The target is bacterial carboxylesterase 2.

Target sequence: MQTKSDFLVVETGKKPVASVIWAHGLGADKYDFESIIPMLDLPDSLPIRFIFPNAPIRPITVNGGMEMRGWYDIRSISINEKEDSEGVKESARTLAVLIEEQVSLGIPSSRIILAGFSQGGAIALYQGLQHPQQLAGIIVLSSYLPLHNTLDEILSEFASSTPVFMGHGSQDPIVPVELGLFTRDLLLERKIDVQWRTYPMGHSVSIEEIADLGKWLINLLRK

Starting minibinder sequence: MISPDERLDLLEEIAKFPFFFQEFKSARVGSIREFRYKSPATGKRYRLTVRRDEDGISIEIEEL

All structures and binding effects described here are computed, not measured.

The first mutant combines F19Y and F35L. Binder F19, in the second helix, lies against target V62, I74, I77, I79 and I174; F35, on the first strand, rests on target M66 and M68. The mutant complex is predicted to be looser than that of the starting design, which remains the current lead. Y19 adds a hydrogen bond to the target's I77 backbone, but the backbone bond from position 19 to target N63 disappears. L35 keeps both methionines, perhaps covering them less well than a ring.

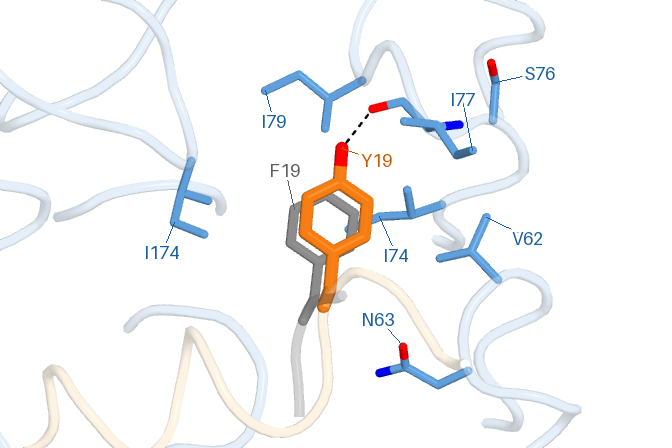
F19Y, with the old side chain gray, the new one orange, and target residues including V62, I77 and I174 blue. Only one of the repeated predictions is pictured each time, with dashes for its possible hydrogen bonds; the text goes by what most predictions agree on, which may be fewer bonds.

F19V and F35Y alter the same two hydrophobic contacts. This variant, set against the current lead, is computed to be a roughly equivalent binder and is not kept. V19 reaches only target V62, while Y35 retains the methionines and hydrogen-bonds to the target's G27 backbone. A loss and a gain may cancel.

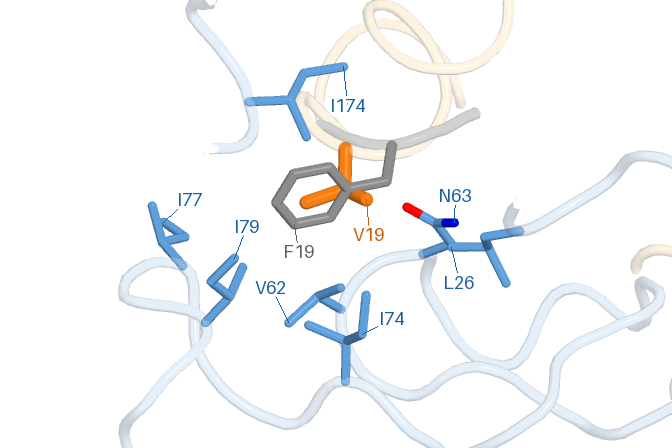
F19V beside target V62, I74, I77, I79 and I174.

I14V shortens a first-helix residue touching target M66, and E23I replaces a second-helix glutamate grazing target L26. The binder carrying both is predicted to outperform the current lead and succeeds it. V14 still touches M66, and I23 only brushes target L26, G27 and M68. The contacts explain little, though removing a charge beside nonpolar groups may help.

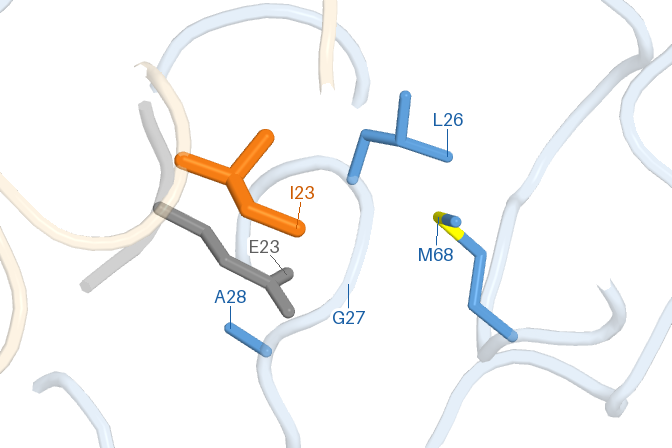
E23I near target L26, G27 and M68.

R33L replaces a first-strand arginine that contacts target G27 and A28 and forms a salt bridge with D32; F35L accompanies it over the target methionines. The complex is expected to be looser than with the current lead. Both leucines preserve the packing partners, but the salt bridge is gone. New hydrogen bonds from binder R28, S31 and E34 apparently do not compensate.

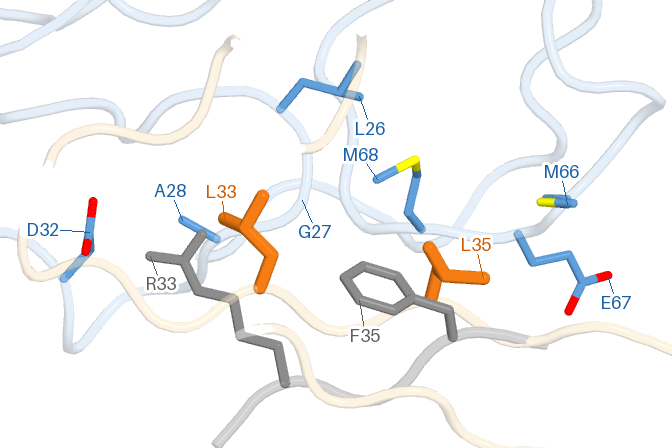
R33L and F35L with target A28, D32, M66 and M68.

K25I changes a helical residue without a lasting target contact, and F35H changes the ring on target M66 and M68. Against the current lead, this variant is a weaker binder in the prediction. I25 remains unengaged, while H35 touches both methionines and target G27. Histidine's polarity may suit this nonpolar patch poorly, although K25I could contribute.

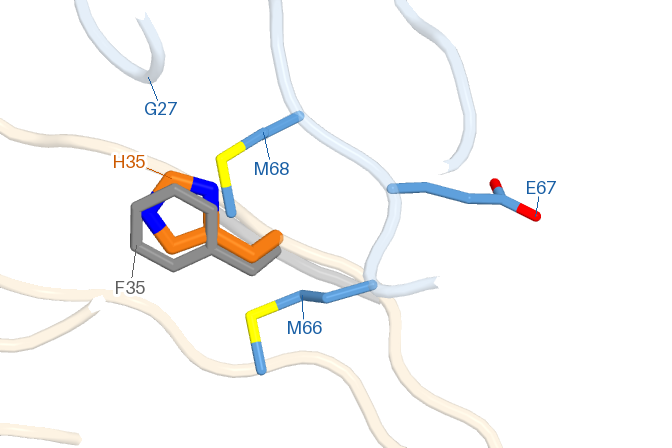
F35H against target G27, M66 and M68.

F17L and P18L alter the loop between the binder's helices, where F17 covers target N63, G64 and M66, and P18 meets target V62 and I77. This mutant is predicted to underperform the current lead by a wide margin. L17 retains only N63, and L18 only I77. Losing both a flat ring and proline's backbone restraint plausibly spoils the loop's fit.

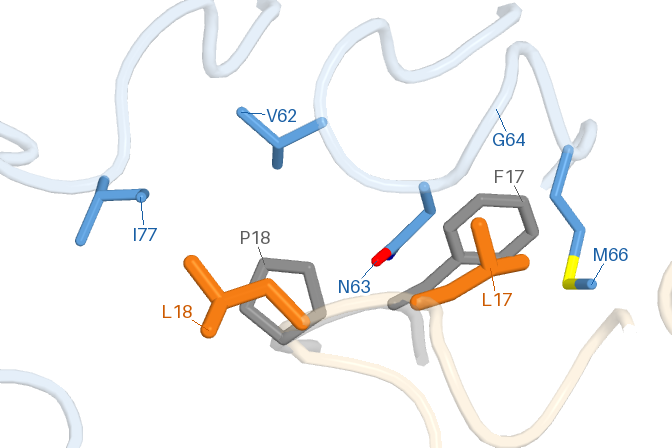
F17L and P18L beside target V62, N63, G64, M66 and I77.

Q22H replaces a second-helix residue touching target I174, alongside F35Y over target M66 and M68. The modelled complex is tighter than with the current lead, and both replacements are kept. H22 stays on I174, Y35 hydrogen-bonds to the target's G27 backbone, and binder F20 gains contact with M68. Tyrosine probably helps by adding a polar anchor while preserving ring packing, but its effect is not separated from that of H22.

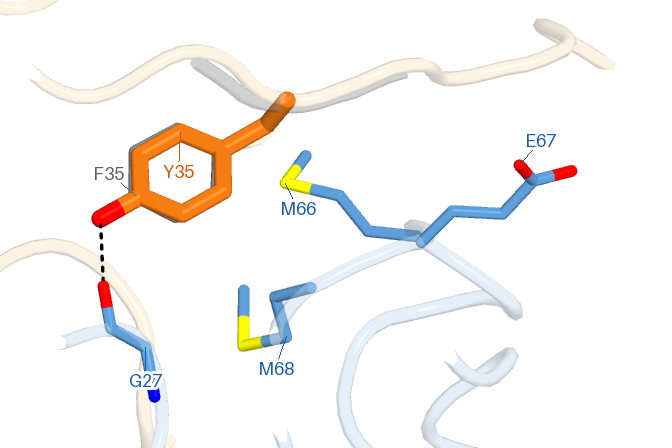
F35Y with target G27, M66 and M68.

F17P and F20Y change the loop ring on target N63, G64 and M66 and the second-helix ring on target M66 and M68. The variant is predicted to be a far weaker binder than the current lead. It cannot be placed reliably on the target, so its contacts are unknown. Proline may distort the loop, and the added hydroxyl may fit poorly among methionines.

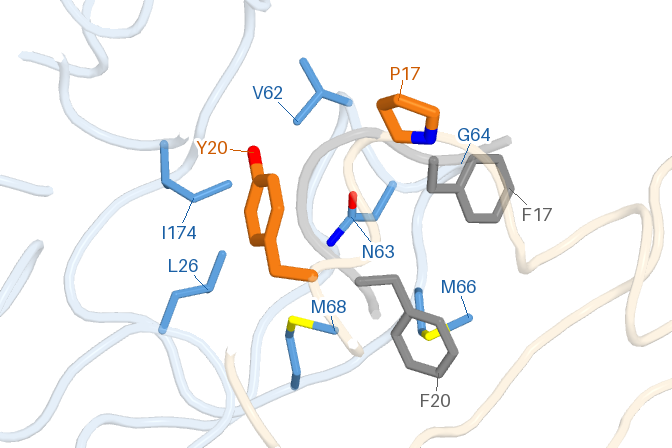
F20Y and F17P laid onto the earlier design's pose, near target N63, G64, M66 and M68.

F17Y adds a hydroxyl to that same loop ring, while Y35N removes the ring spanning target G27, M66 and M68. In computed binding, this mutant falls far below the current lead. Y17 keeps target N63 and G64 but loses M66; N35 touches only M66 and lacks the G27 bond. Asparagine seems too short and polar to fill the site.

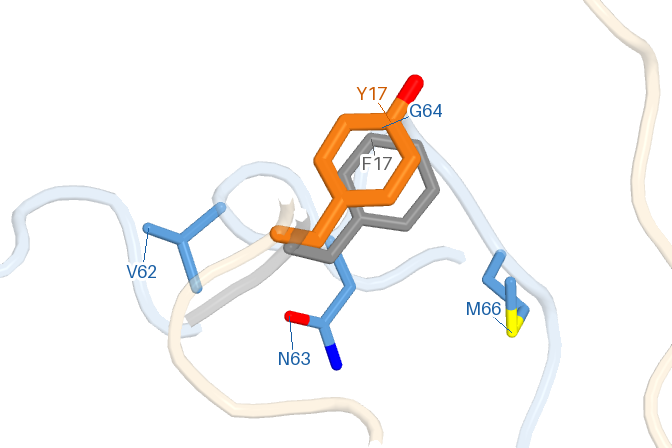
F17Y beside target N63, G64 and M66.

F17L and Y37P replace loop and first-strand rings that both lie on target G64 and M66. The complex is expected to be much looser than with the current lead. P37 only skims M66, and the binder shifts, gaining contacts at target P173 and H203 while binder P18 and F19 leave target V62. Proline, which lacks an amide hydrogen, may also disrupt the strand.

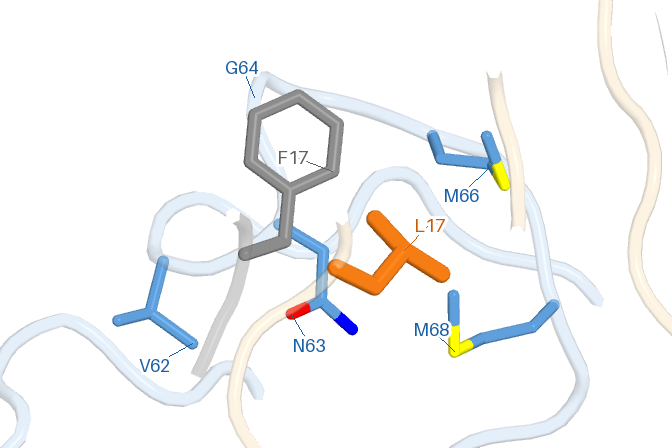
F17L near target V62, N63, G64 and M66.

F17E introduces a charge at the position facing target N63, G64 and M66, and H22M changes the residue on target I174. Set against the current lead, the variant is computed to bind far more weakly. No dependable bound arrangement emerges. The cost of burying glutamate in place of a ring is a possible cause, though H22M may share responsibility.

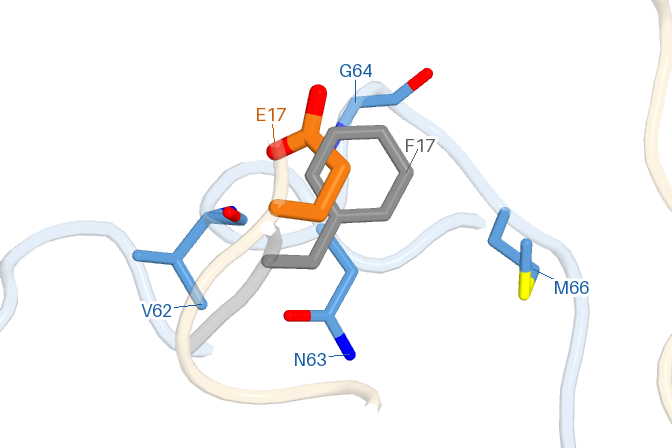
F17E with target N63, G64 and M66.

P18E replaces the proline on target V62 and I77, and Y35F removes the hydroxyl bonded to target G27. The binder carrying both is predicted to underperform the current lead greatly. E18 merely grazes I77, F35 keeps only the methionines, and binder F19 loses its backbone bond to target N63. Because earlier leads tolerate F35, the size of the drop suggests a substantial cost from P18E.

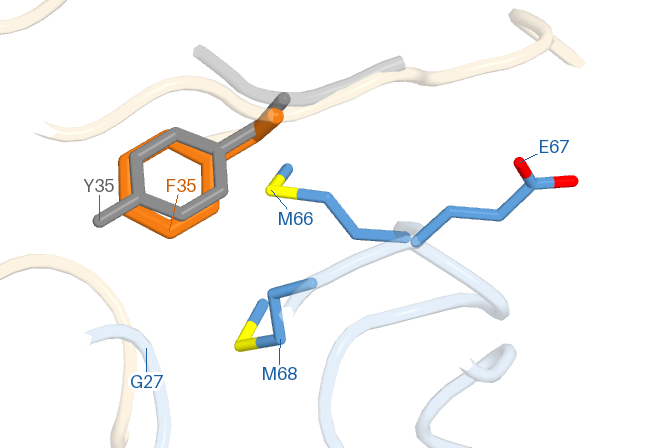
Y35F against target G27, M66 and M68.

F19M replaces the ring among target V62, I74, I77, I79 and I174, while S26G removes a second-helix side chain touching target S204. The complex is predicted to be about as tight as with the current lead, which stays. M19 retains V62, I74 and I79, and G26 hardly reaches S204. A flexible hydrophobic side chain appears sufficient at position 19.

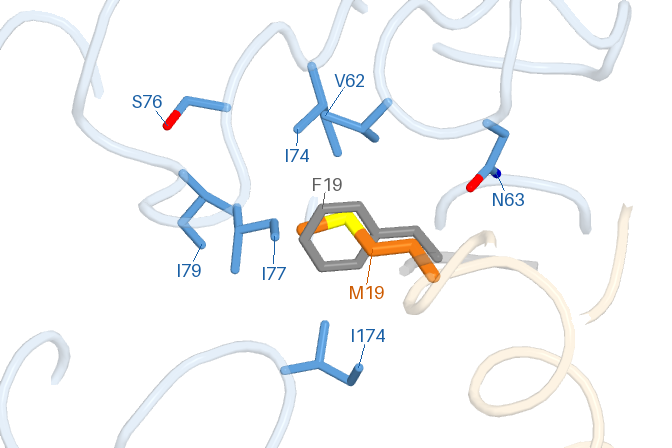
F19M among target V62, I74, I77, I79 and I174.

Y35N and Y37E replace the strand rings that together cover target G27, G64, M66 and M68. This variant is expected to be a far weaker binder than the current lead. Its position on the target is unresolved. Smaller polar or charged side chains probably cannot supply the broad nonpolar surface that suits the methionines.

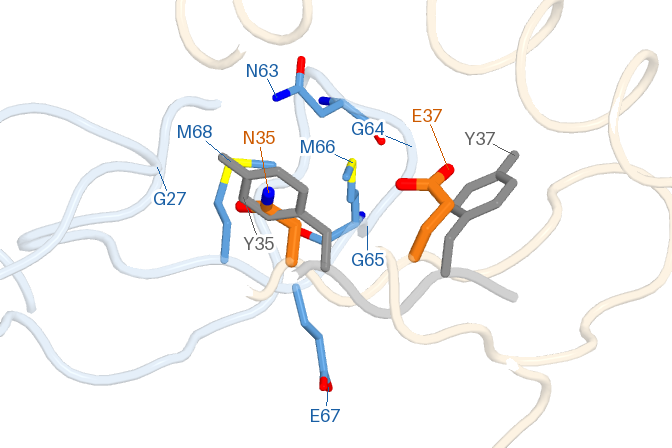
Y35N and Y37E near target G27, G64, M66 and M68.

A27N enlarges a loop residue grazing target D32, and Y35L replaces the ring on target G27, M66 and M68. The mutant underperforms the current lead in predicted binding. N27 makes only glancing contacts, while L35 keeps the methionines but loses G27 and its hydrogen bond. Hydrophobicity alone again seems insufficient at position 35.

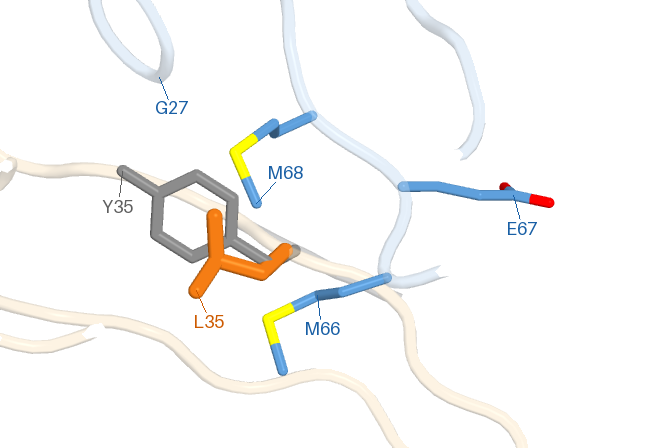
Y35L beside target G27, M66 and M68.

F20L trims the helical ring on target M66 and M68, and P40K changes a loop residue with no persistent target contact. The computed complex is tighter than with the current lead, so both replacements carry forward. L20 lies on target N63 and M66, K40 reaches target G64, and binder R33 gains a hydrogen bond to the target's G27 backbone. These gains may outweigh binder F17 leaving M66 and F19 losing its backbone bond to N63.

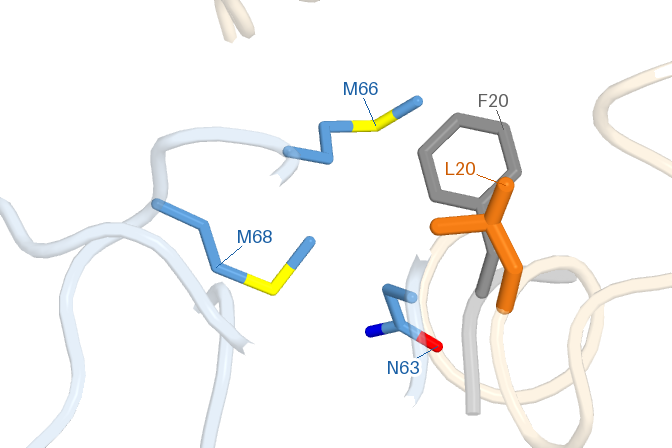
F20L with target N63, M66 and M68.

F17Y modifies the ring now on target N63 and G64, while F19I replaces the one on target V62, I77, I79 and I174. The variant is predicted to be a stronger binder than the current lead and is adopted. Y17 keeps both partners, I19 retains V62 and I174, and binder H22 gains target P173. The replacements add no partners themselves, so a subtle reseating may be responsible. Tolerance of Y17 here suggests that Y35N drives the loss in their earlier pairing.

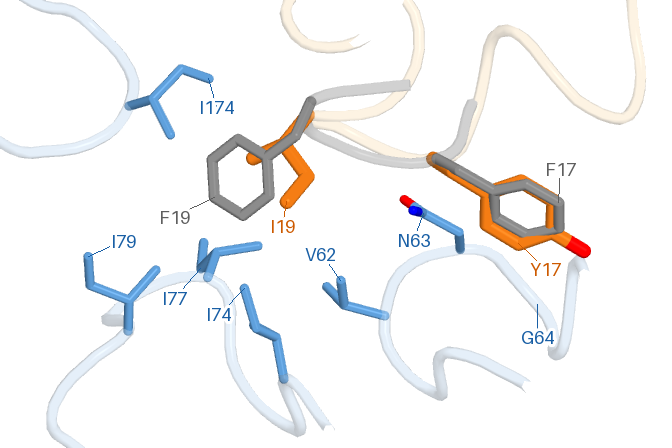
F19I and F17Y beside target V62, N63, G64 and I174.

This mutant is the best design overall, with a confidently modelled interface and predicted binding far better than at the start. It carries I14V, F17Y, F19I, F20L, Q22H, E23I, F35Y and P40K.

Final sequence: MISPDERLDLLEEVAKYPILFHIFKSARVGSIREYRYKSKATGKRYRLTVRRDEDGISIEIEEL

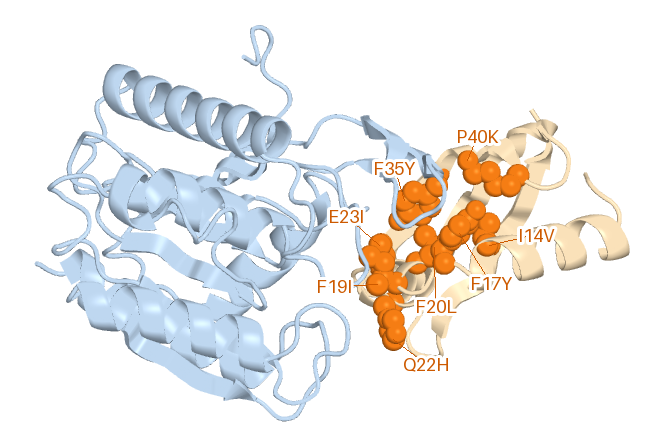
The final complex, with the target pale blue, the binder pale orange, and side chains that differ from the start as orange spheres.

The predictions favor a binder that surrounds the target's V62 to M68 segment with rings and aliphatic side chains, although paired replacements leave individual preferences inferred. Binder position 35 does best with tyrosine, which covers target M66 and M68 and bonds to the G27 backbone. Phenylalanine or tyrosine at 17 and tyrosine at 37 lie against target G64, with proline favored at 18. Position 19 accepts several hydrophobic side chains against target V62, and aliphatic residues suit 14, 20 and 23. At the margins, the best design places H22 on target P173 and I174 and K40 on target G64, while keeping the salt bridge from binder R33 to target D32 and the backbone bond from binder R36 to target E67. The predictions disfavor mutants that lose the aromatic rings at 17 or 37, the proline at 18 or the arginine at 33, or that put leucine, histidine or asparagine at 35.